# Substitutions in an antibody Fv against plasmid stabilization system protein

The target was plasmid stabilization system protein: MYHVLISKKAKKFLKNLDFKRRARVLKVLETLEENPIPFRLYDMKKLEGMENAYRIRIGKLRITYELHLNDFLIKVRYIGPREGAYK

Starting Fv (heavy chain H: and light chain L:, each numbered sequentially): VH: EVQLVESGGGLVKPGGSLRLSCAASGFTVSTSYMNWVRQAPGKGLEWVSSIGGYTGNIYYPDSLKGRFTISRDSAKNSLYLQMNSLRADDTAVYYCARIPRLKVEDDPNVEAYWGQGTLVTVSS VL: QPVLTQPPSVSGAPGQRITISCTGSSSNLRAGTLVHWYQQLPGTAPKLLIYGNDDRPSGVPDRFSGSKSGTSASLAITGLQAEDEADYYCQSRGTSPSDAYTFGTGTKVTVL

Predicted structure:
Amino acid sequence: MYHVLISKKAKKFLKNLDFKRRARVLKVLETLEENPIPFRLYDMKKLEGMENAYRIRIGKLRITYELHLNDFLIKVRYIGPREGAYK
Amino acid sequence: EVQLVESGGGLVKPGGSLRLSCAASGFTVSTSYMNWVRQAPGKGLEWVSSIGGYTGNIYYPDSLKGRFTISRDSAKNSLYLQMNSLRADDTAVYYCARIPRLKVEDDPNVEAYWGQGTLVTVSS
Amino acid sequence: QPVLTQPPSVSGAPGQRITISCTGSSSNLRAGTLVHWYQQLPGTAPKLLIYGNDDRPSGVPDRFSGSKSGTSASLAITGLQAEDEADYYCQSRGTSPSDAYTFGTGTKVTVL
Repeated sequence: MYHVLISKKAKKFLKNLDFKRRARVLKVLETLEENPIPFRLYDMKKLEGMENAYRIRIGKLRITYELHLNDFLIKVRYIGPREGAYK
Repeated sequence: EVQLVESGGGLVKPGGSLRLSCAASGFTVSTSYMNWVRQAPGKGLEWVSSIGGYTGNIYYPDSLKGRFTISRDSAKNSLYLQMNSLRADDTAVYYCARIPRLKVEDDPNVEAYWGQGTLVTVSS
Repeated sequence: QPVLTQPPSVSGAPGQRITISCTGSSSNLRAGTLVHWYQQLPGTAPKLLIYGNDDRPSGVPDRFSGSKSGTSASLAITGLQAEDEADYYCQSRGTSPSDAYTFGTGTKVTVL
């Protein structure tokens, strides 16, 4: 099982989401603990130019994370709208 | 104030059944990752079962699969453990626990809550 | 089941520094794996003491500290006090859904 680490910025974004969208994002983060590449469940892709980095799309929102296989760790780098996902 | 209160423990013969309850207040069980953890007399802590807050996914160790069933009731804000085919080595204090899962970088605000436990004794 | 091995007991005099080790295999205590520590006072439920290797929850005294290196984690108690006499458990995740959590074998701390 994987540990999920998020930034303070990502937590702040989650706190300001409406209940429905926040629940959808938190469900994805919970899923990643057991299934770190849930391609059968979510609209996702591997990010080119980055080692073991992935993006999941949830409506207008994006979750970008790094998968550290040897460490059983998932570092969530970004949760937010599409525009912020490329920064 | 957060509270977790276990109940339903007692003396049962081998092969019997018990249903443990955990009433929660101060937070919502149906969106929380909830756990049962047991401790045999004079022994260490042993994970028994978990249920995912948002996914609802259910987890057991292989040794307990088929005998123990975790469930929850959002209306009663409660967690349950149905224990069947009980054995002497299931004798333990059973704790209901909310253990934090999501780690936030450099954030000391973490919530972990344990109930007081309920004793289950399996003996002839 | 993977095992997180702790010494059965550790003792120290008031004011001393003690450490408690938590040792696993490469499969259950890898470099990035997060380790939690619990204190269990006699007759009570466990209490979270250290979260994610080295974070102290609010209300935990700063004389408790955690660290992790490779397949080993450590809890240190400085300025040992009589109230620190308790059982201590490390805890991490296992590698599969059937082994979602693993607790250490436990350490009894005695204050002399």

All structures and outcomes here came from computational prediction, and none was measured in an experiment.

## Trial 1: H:p.Gly52Arg

The substitution H:p.Gly52Arg in CDR-H2 was predicted to be harmless but brought no gain. Glycine had only grazed target Glu30, whereas arginine formed a salt bridge with target Glu33, which H:Tyr33 now also engaged. However, H:Arg101 lost its own bridge to that glutamate, and H:Gly53 lost its backbone hydrogen bond to target Glu30. The new arginine seemed to trade one set of interactions for another, and the starting design remained the current lead.

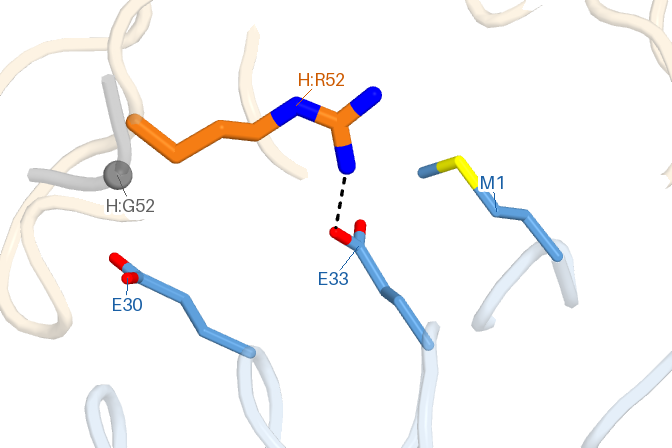
H:p.Gly52Arg is shown with the old residue in gray, the new side chain in orange, and target Met1, Glu30 and Glu33 in blue. Dashes in these pictures mark polar contacts in a single prediction; the discussion ignores those that don't recur across predictions.

## Trial 2: H:p.Tyr59Asn

With H:p.Tyr59Asn, also in CDR-H2, computed binding stayed level. Tyrosine had rested against target Met1 and Glu34 and hydrogen-bonded to the latter. Asparagine kept the hydrogen bond without the packing, suggesting that the ring was dispensable. The substitution was not kept.

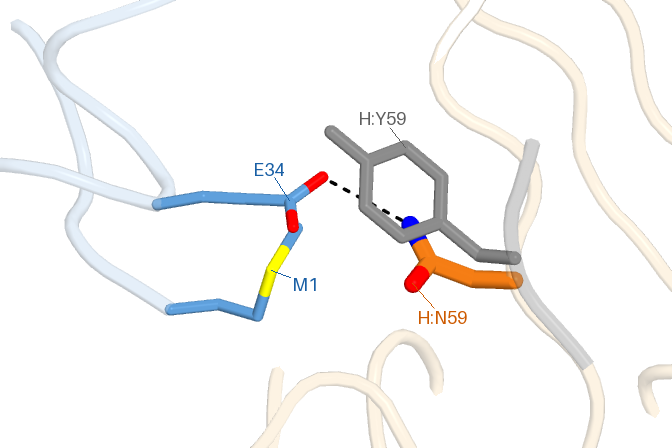
H:p.Tyr59Asn is shown beside target Met1 and Glu34.

## Trial 3: L:p.Leu34Tyr

In CDR-L1, L:p.Leu34Tyr left predicted binding about the same. Leucine had packed against target His3 and made a backbone hydrogen bond to it. Tyrosine lost that bond but lay against both target His3 and Leu73, while H:Arg101 let go of target Glu30. Gains and losses may have cancelled, and the current lead stood.

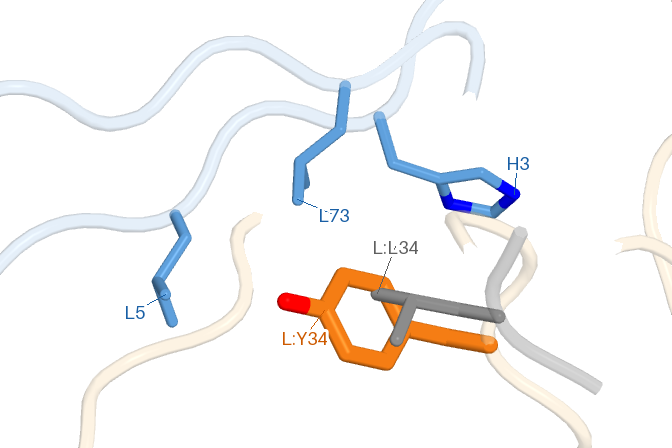
L:p.Leu34Tyr is shown with target His3, Leu5 and Leu73.

## Trial 4: L:p.Leu34Phe

The Fv carrying L:p.Leu34Phe was predicted to bind more tightly and became the current lead. Phenylalanine packed against target His3 and Leu5, and L:Arg93 gained a hydrogen bond to that histidine. As with tyrosine, the backbone bond to target His3 and the contact between H:Arg101 and target Glu30 disappeared. The two rings differ only by a hydroxyl, so the wholly nonpolar one may have settled better against the hydrophobic side chain of target Leu5.

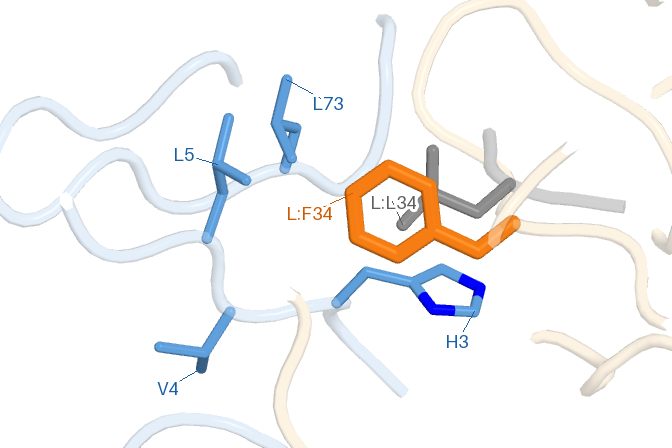
L:p.Leu34Phe is shown with target His3, Val4, Leu5 and Leu73.

## Trial 5: H:p.Asp106Arg

Reversing a CDR-H3 charge with H:p.Asp106Arg was predicted to be harmless, though no improvement. Both residues hydrogen-bonded to target Lys8 through their backbone, which probably explained the indifference to side-chain charge. The bond from L:Arg93 to target His3 vanished at no evident cost. The current lead kept aspartate.

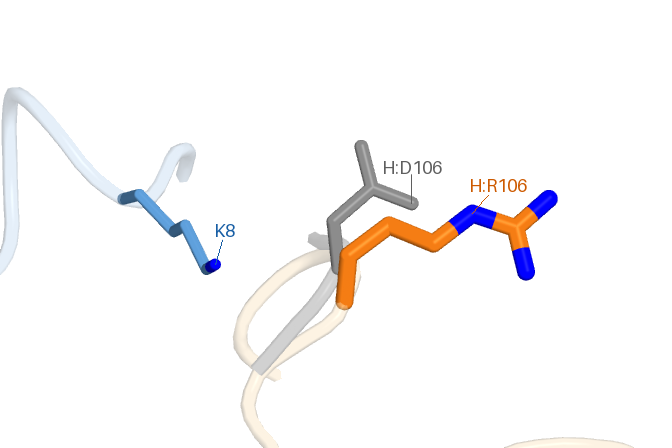
H:p.Asp106Arg is shown near target Lys8.

## Trial 6: H:p.Tyr59Asn

Tried again, now alongside L:Phe34, H:p.Tyr59Asn made no appreciable difference to computed binding. Asparagine once more preserved the hydrogen bond to target Glu34 while giving up the packing against target Met1 and Glu34, and L:Arg93 lost its bond to target His3. The ring appeared optional in both backgrounds, and the current lead was unchanged.

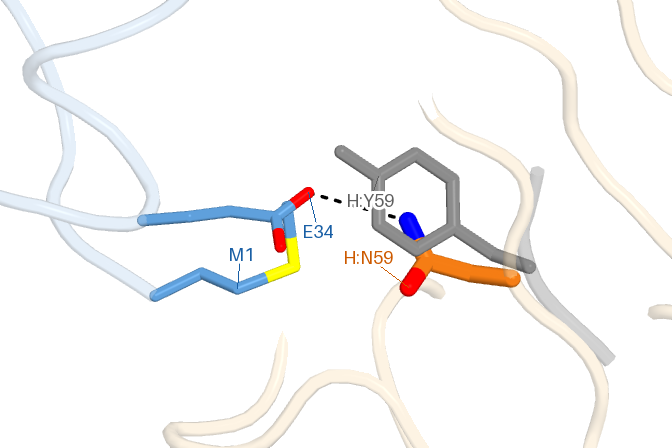
H:p.Tyr59Asn is shown with target Met1 and Glu34.

## Trial 7: H:p.Glu105Asp

Shortening a CDR-H3 side chain with H:p.Glu105Asp was predicted to be neutral. Glutamate had touched target Leu5 and Ser7 and shared a main-chain hydrogen bond with target Ile6. Aspartate retained only the contact with target Leu5, and L:Arg93 again lost its bond to target His3. The lost interactions apparently mattered little, but the substitution was not carried forward.

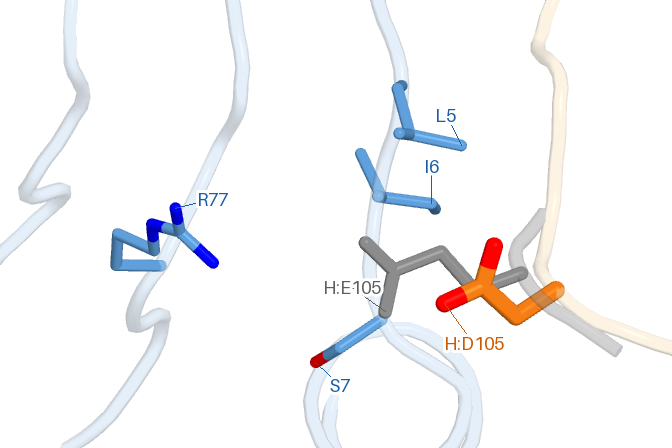
H:p.Glu105Asp is shown with target Leu5, Ile6, Ser7 and Arg77.

## Trial 8: H:p.Asp107Ala

Computed binding held steady after H:p.Asp107Ala in CDR-H3. Aspartate had formed a salt bridge with target Lys11, whereas alanine had no consistent contact with the target. Ion pairs can be worth little when water solvates the separated charges well, which may have applied here. The current lead retained aspartate.

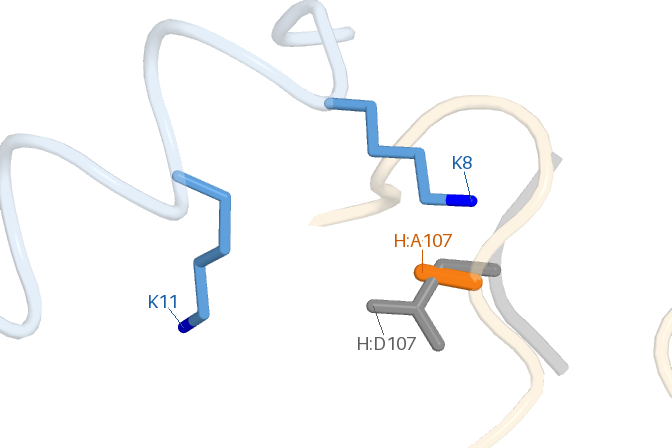
H:p.Asp107Ala is shown near target Lys8 and Lys11.

## Trial 9: H:p.Lys103Tyr

The CDR-H3 substitution H:p.Lys103Tyr was predicted to be helpful, and it joined L:Phe34 in the current lead. Lysine had paired its main chain with that of target Val4 and Ile6 while leaning on target Leu5. Tyrosine preserved all of this and added packing against target His3. The gain plausibly came from an aromatic ring covering more of this target strand without disturbing the backbone pairing.

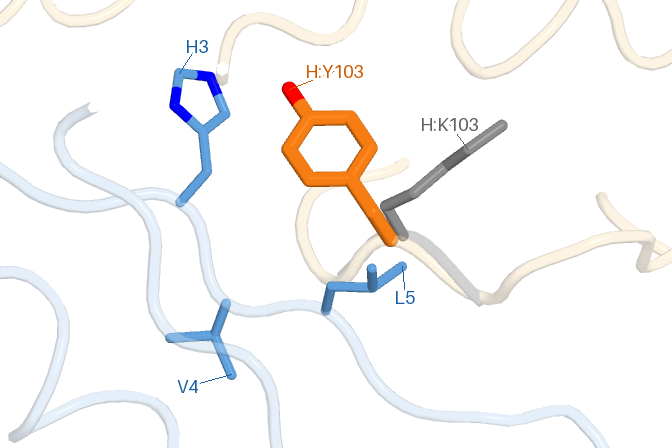
H:p.Lys103Tyr is shown with target His3, Val4 and Leu5.

## Trial 10: H:p.Arg101Leu

Computed binding went down with H:p.Arg101Leu in CDR-H3, and the substitution was dropped. Leucine still touched target Glu33 but could not replace arginine's salt bridge to it. H:Leu102 also slipped away from target Ile6, although the same loss had been tolerated in trial 2. The missing charge was therefore the likelier cause. When H:Arg101 lost this bridge in trial 1, H:Arg52 had supplied a replacement.

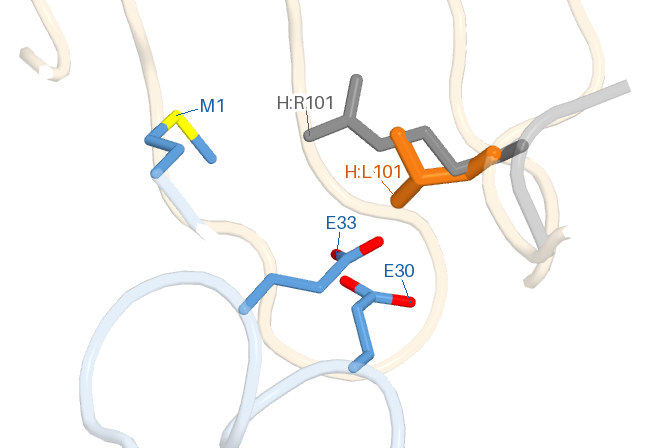
H:p.Arg101Leu is shown with target Met1, Glu30 and Glu33.

## Trial 11: H:p.Gly53Tyr

In CDR-H2, H:p.Gly53Tyr was predicted to be harmful. Tyrosine kept the backbone hydrogen bond to target Glu30 and added packing against target Leu26 and Glu30, so the contacts did not explain the decline. Glycine may have allowed a loop shape that was less comfortable for a larger residue, and it stayed in the current lead.

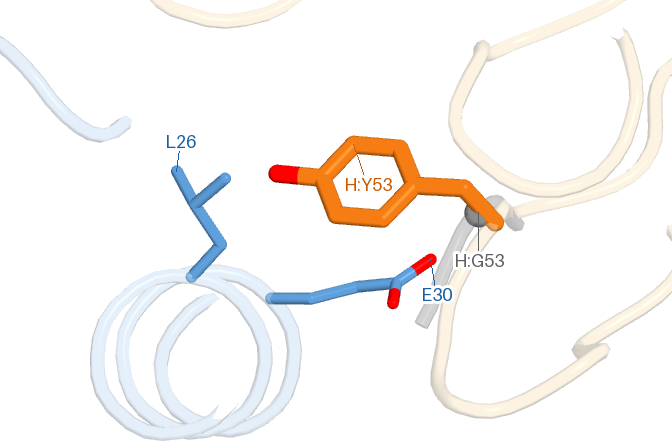
H:p.Gly53Tyr is shown beside target Leu26 and Glu30.

## Trial 12: L:p.Phe34Leu

After the reversion L:p.Phe34Leu, the Fv was predicted to bind more weakly. In the current lead, phenylalanine lay against target His3, Leu5 and Leu73. Leucine recovered its backbone hydrogen bond to target His3 and still packed there, but reached neither target leucine. The broader hydrophobic contact seemed worth more than that bond, even with H:Tyr103 present, and phenylalanine was retained.

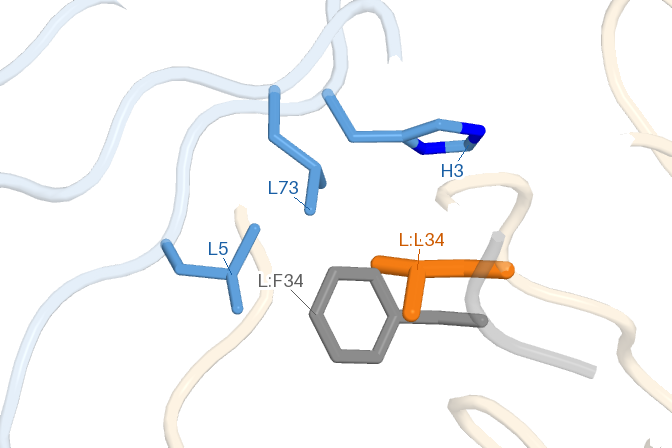
L:p.Phe34Leu is shown with target His3, Leu5 and Leu73.

## Trial 13: L:p.Thr33Asn

The neighboring CDR-L1 substitution L:p.Thr33Asn left computed binding essentially unchanged. Threonine had only brushed target His3, while asparagine hydrogen-bonded to it. A new interface hydrogen bond usually replaces bonds to water, which may be why it brought no net benefit. It was not adopted.

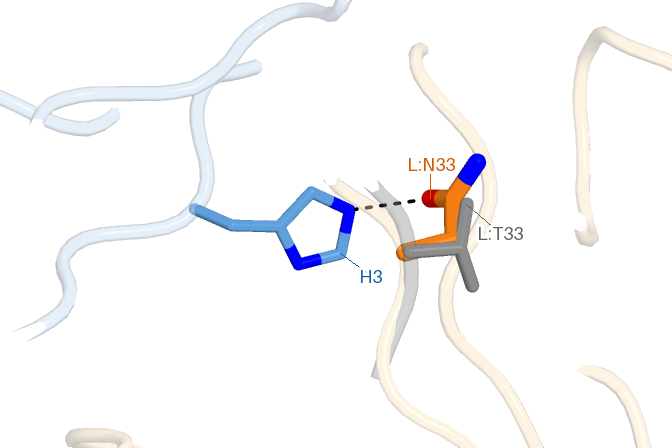
L:p.Thr33Asn is shown beside target His3.

## Trial 14: L:p.Asp55Asn

Removing a CDR-L2 charge with L:p.Asp55Asn was predicted to be neither helpful nor harmful. Neither residue made a persistent contact with the target, consistent with a position outside the working interface. The current lead stayed as it was.

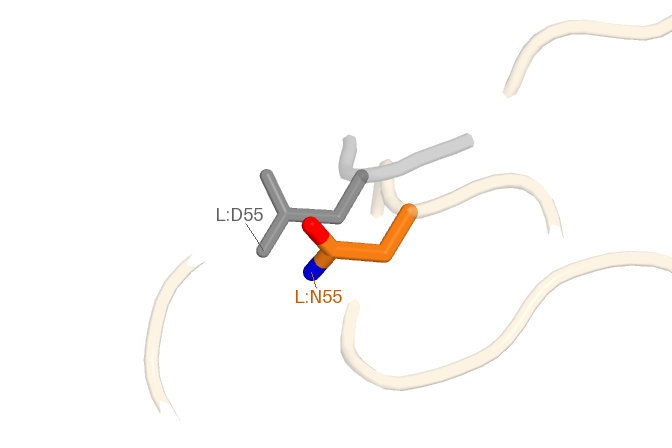
L:p.Asp55Asn is shown with no target residue near enough to be drawn.

## Trial 15: H:p.Tyr54Asp

With H:p.Tyr54Asp in CDR-H2, computed binding went down sharply. Tyrosine had spread across a helical surface formed by target Ala23, Leu26, Lys27 and Glu30. Aspartate kept the backbone hydrogen bond to target Glu30 but packed only against target Lys27, and it brought a negative charge close to the glutamate. H:Leu102 also lost touch with target Ile6. Lost packing and charge repulsion probably both contributed, though this trial could not separate them. The substitution was discarded.

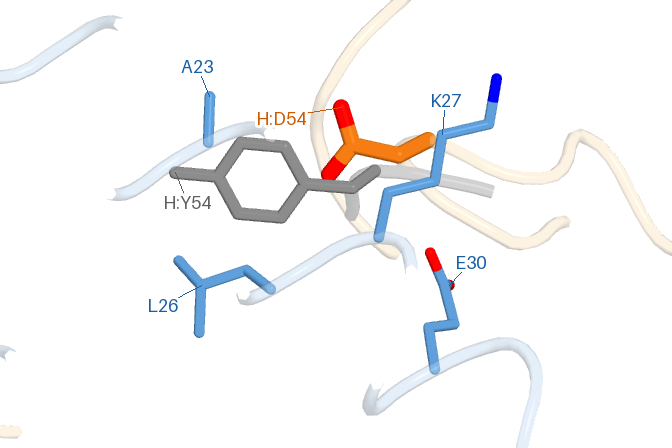
H:p.Tyr54Asp is shown with target Ala23, Leu26, Lys27 and Glu30.

## Trial 16: H:p.Gly52Gln

The CDR-H2 variant H:p.Gly52Gln was predicted to bind about as tightly as the current lead. Where glycine had scarcely met the target, glutamine packed against target Glu30 and hydrogen-bonded to its backbone and to target Glu33. H:Arg101 regained a salt bridge to target Glu30, but hydrogen bonds from H:Thr55 to target Glu30 and from H:Asn57 to target Glu34 were lost. Like arginine before it, glutamine seemed merely to rearrange the polar network, and it was not kept.

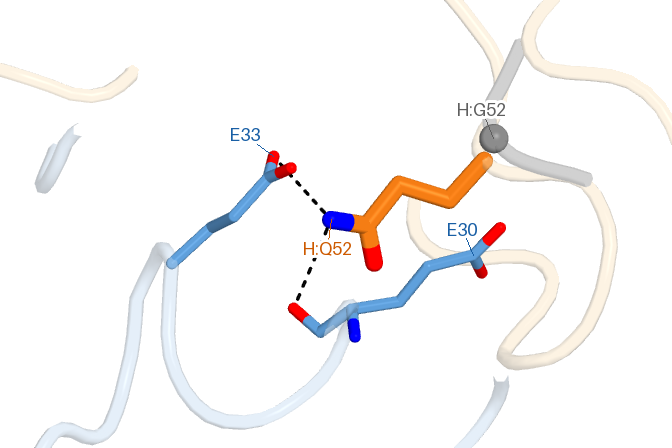
H:p.Gly52Gln is shown with target Glu30 and Glu33.

## Trial 17: L:p.Phe34Val

In CDR-L1, L:p.Phe34Val was predicted to be very harmful and was rejected. Valine touched target His3 but lost phenylalanine's contacts with target Leu5 and Leu73, and unlike leucine it gained no backbone hydrogen bond. Elsewhere, H:Asn57 lost its bond to target Glu34 and H:Leu102 its packing against target Leu29. The short, branched side chain was probably unable to span this patch.

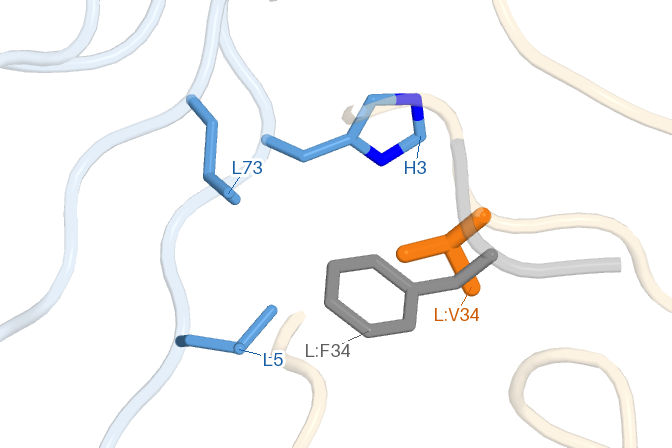
L:p.Phe34Val is shown with target His3, Leu5 and Leu73.

## The design with L:p.Leu34Phe and H:p.Lys103Tyr

The best design overall carried L:p.Leu34Phe and H:p.Lys103Tyr: VH: EVQLVESGGGLVKPGGSLRLSCAASGFTVSTSYMNWVRQAPGKGLEWVSSIGGYTGNIYYPDSLKGRFTISRDSAKNSLYLQMNSLRADDTAVYYCARIPRLYVEDDPNVEAYWGQGTLVTVSS VL: QPVLTQPPSVSGAPGQRITISCTGSSSNLRAGTFVHWYQQLPGTAPKLLIYGNDDRPSGVPDRFSGSKSGTSASLAITGLQAEDEADYYCQSRGTSPSDAYTFGTGTKVTVL

It was predicted to bind much more tightly than the starting Fv, although confidence in its modelled interface was only moderate.

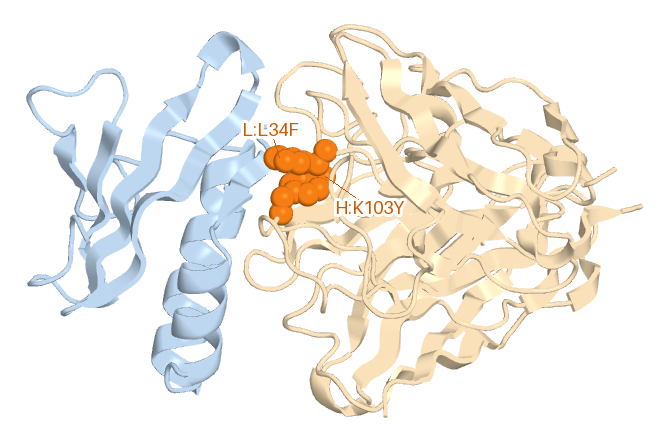
The whole final complex is shown with the target in pale blue, the binder in pale orange, and the side chains from L:p.Leu34Phe and H:p.Lys103Tyr as orange spheres.

## What the predictions favored against this target

The predictions favored aromatic side chains over the strand surface formed by target His3, Leu5 and Leu73. L:Phe34 was the best residue tried at its position and the only one to pack against target Leu5. Tyrosine there was no better than leucine, and valine fell far short of phenylalanine. H:Tyr103 covered target His3 and Leu5 while its backbone paired with target Val4 and Ile6.

On the target's helical face, the predictions favored a broad, uncharged ring at H:Tyr54, glycine over tyrosine at H:Gly53, and a positive charge at H:Arg101 facing target Glu33. H:Thr55, H:Leu102 and L:Arg93 also sat in the interface, but their side-chain preferences went untested.

Extra polar contacts from replacing H:Gly52 or L:Thr33 brought no predicted gain, and H:Tyr59, H:Glu105, H:Asp106 and H:Asp107 tolerated the substitutions tried. The changes to avoid, by these predictions, were shrinking L:Phe34, adding a bulky ring at H:Gly53, swapping H:Arg101 for a nonpolar residue, and replacing H:Tyr54 with an acid beside target Glu30.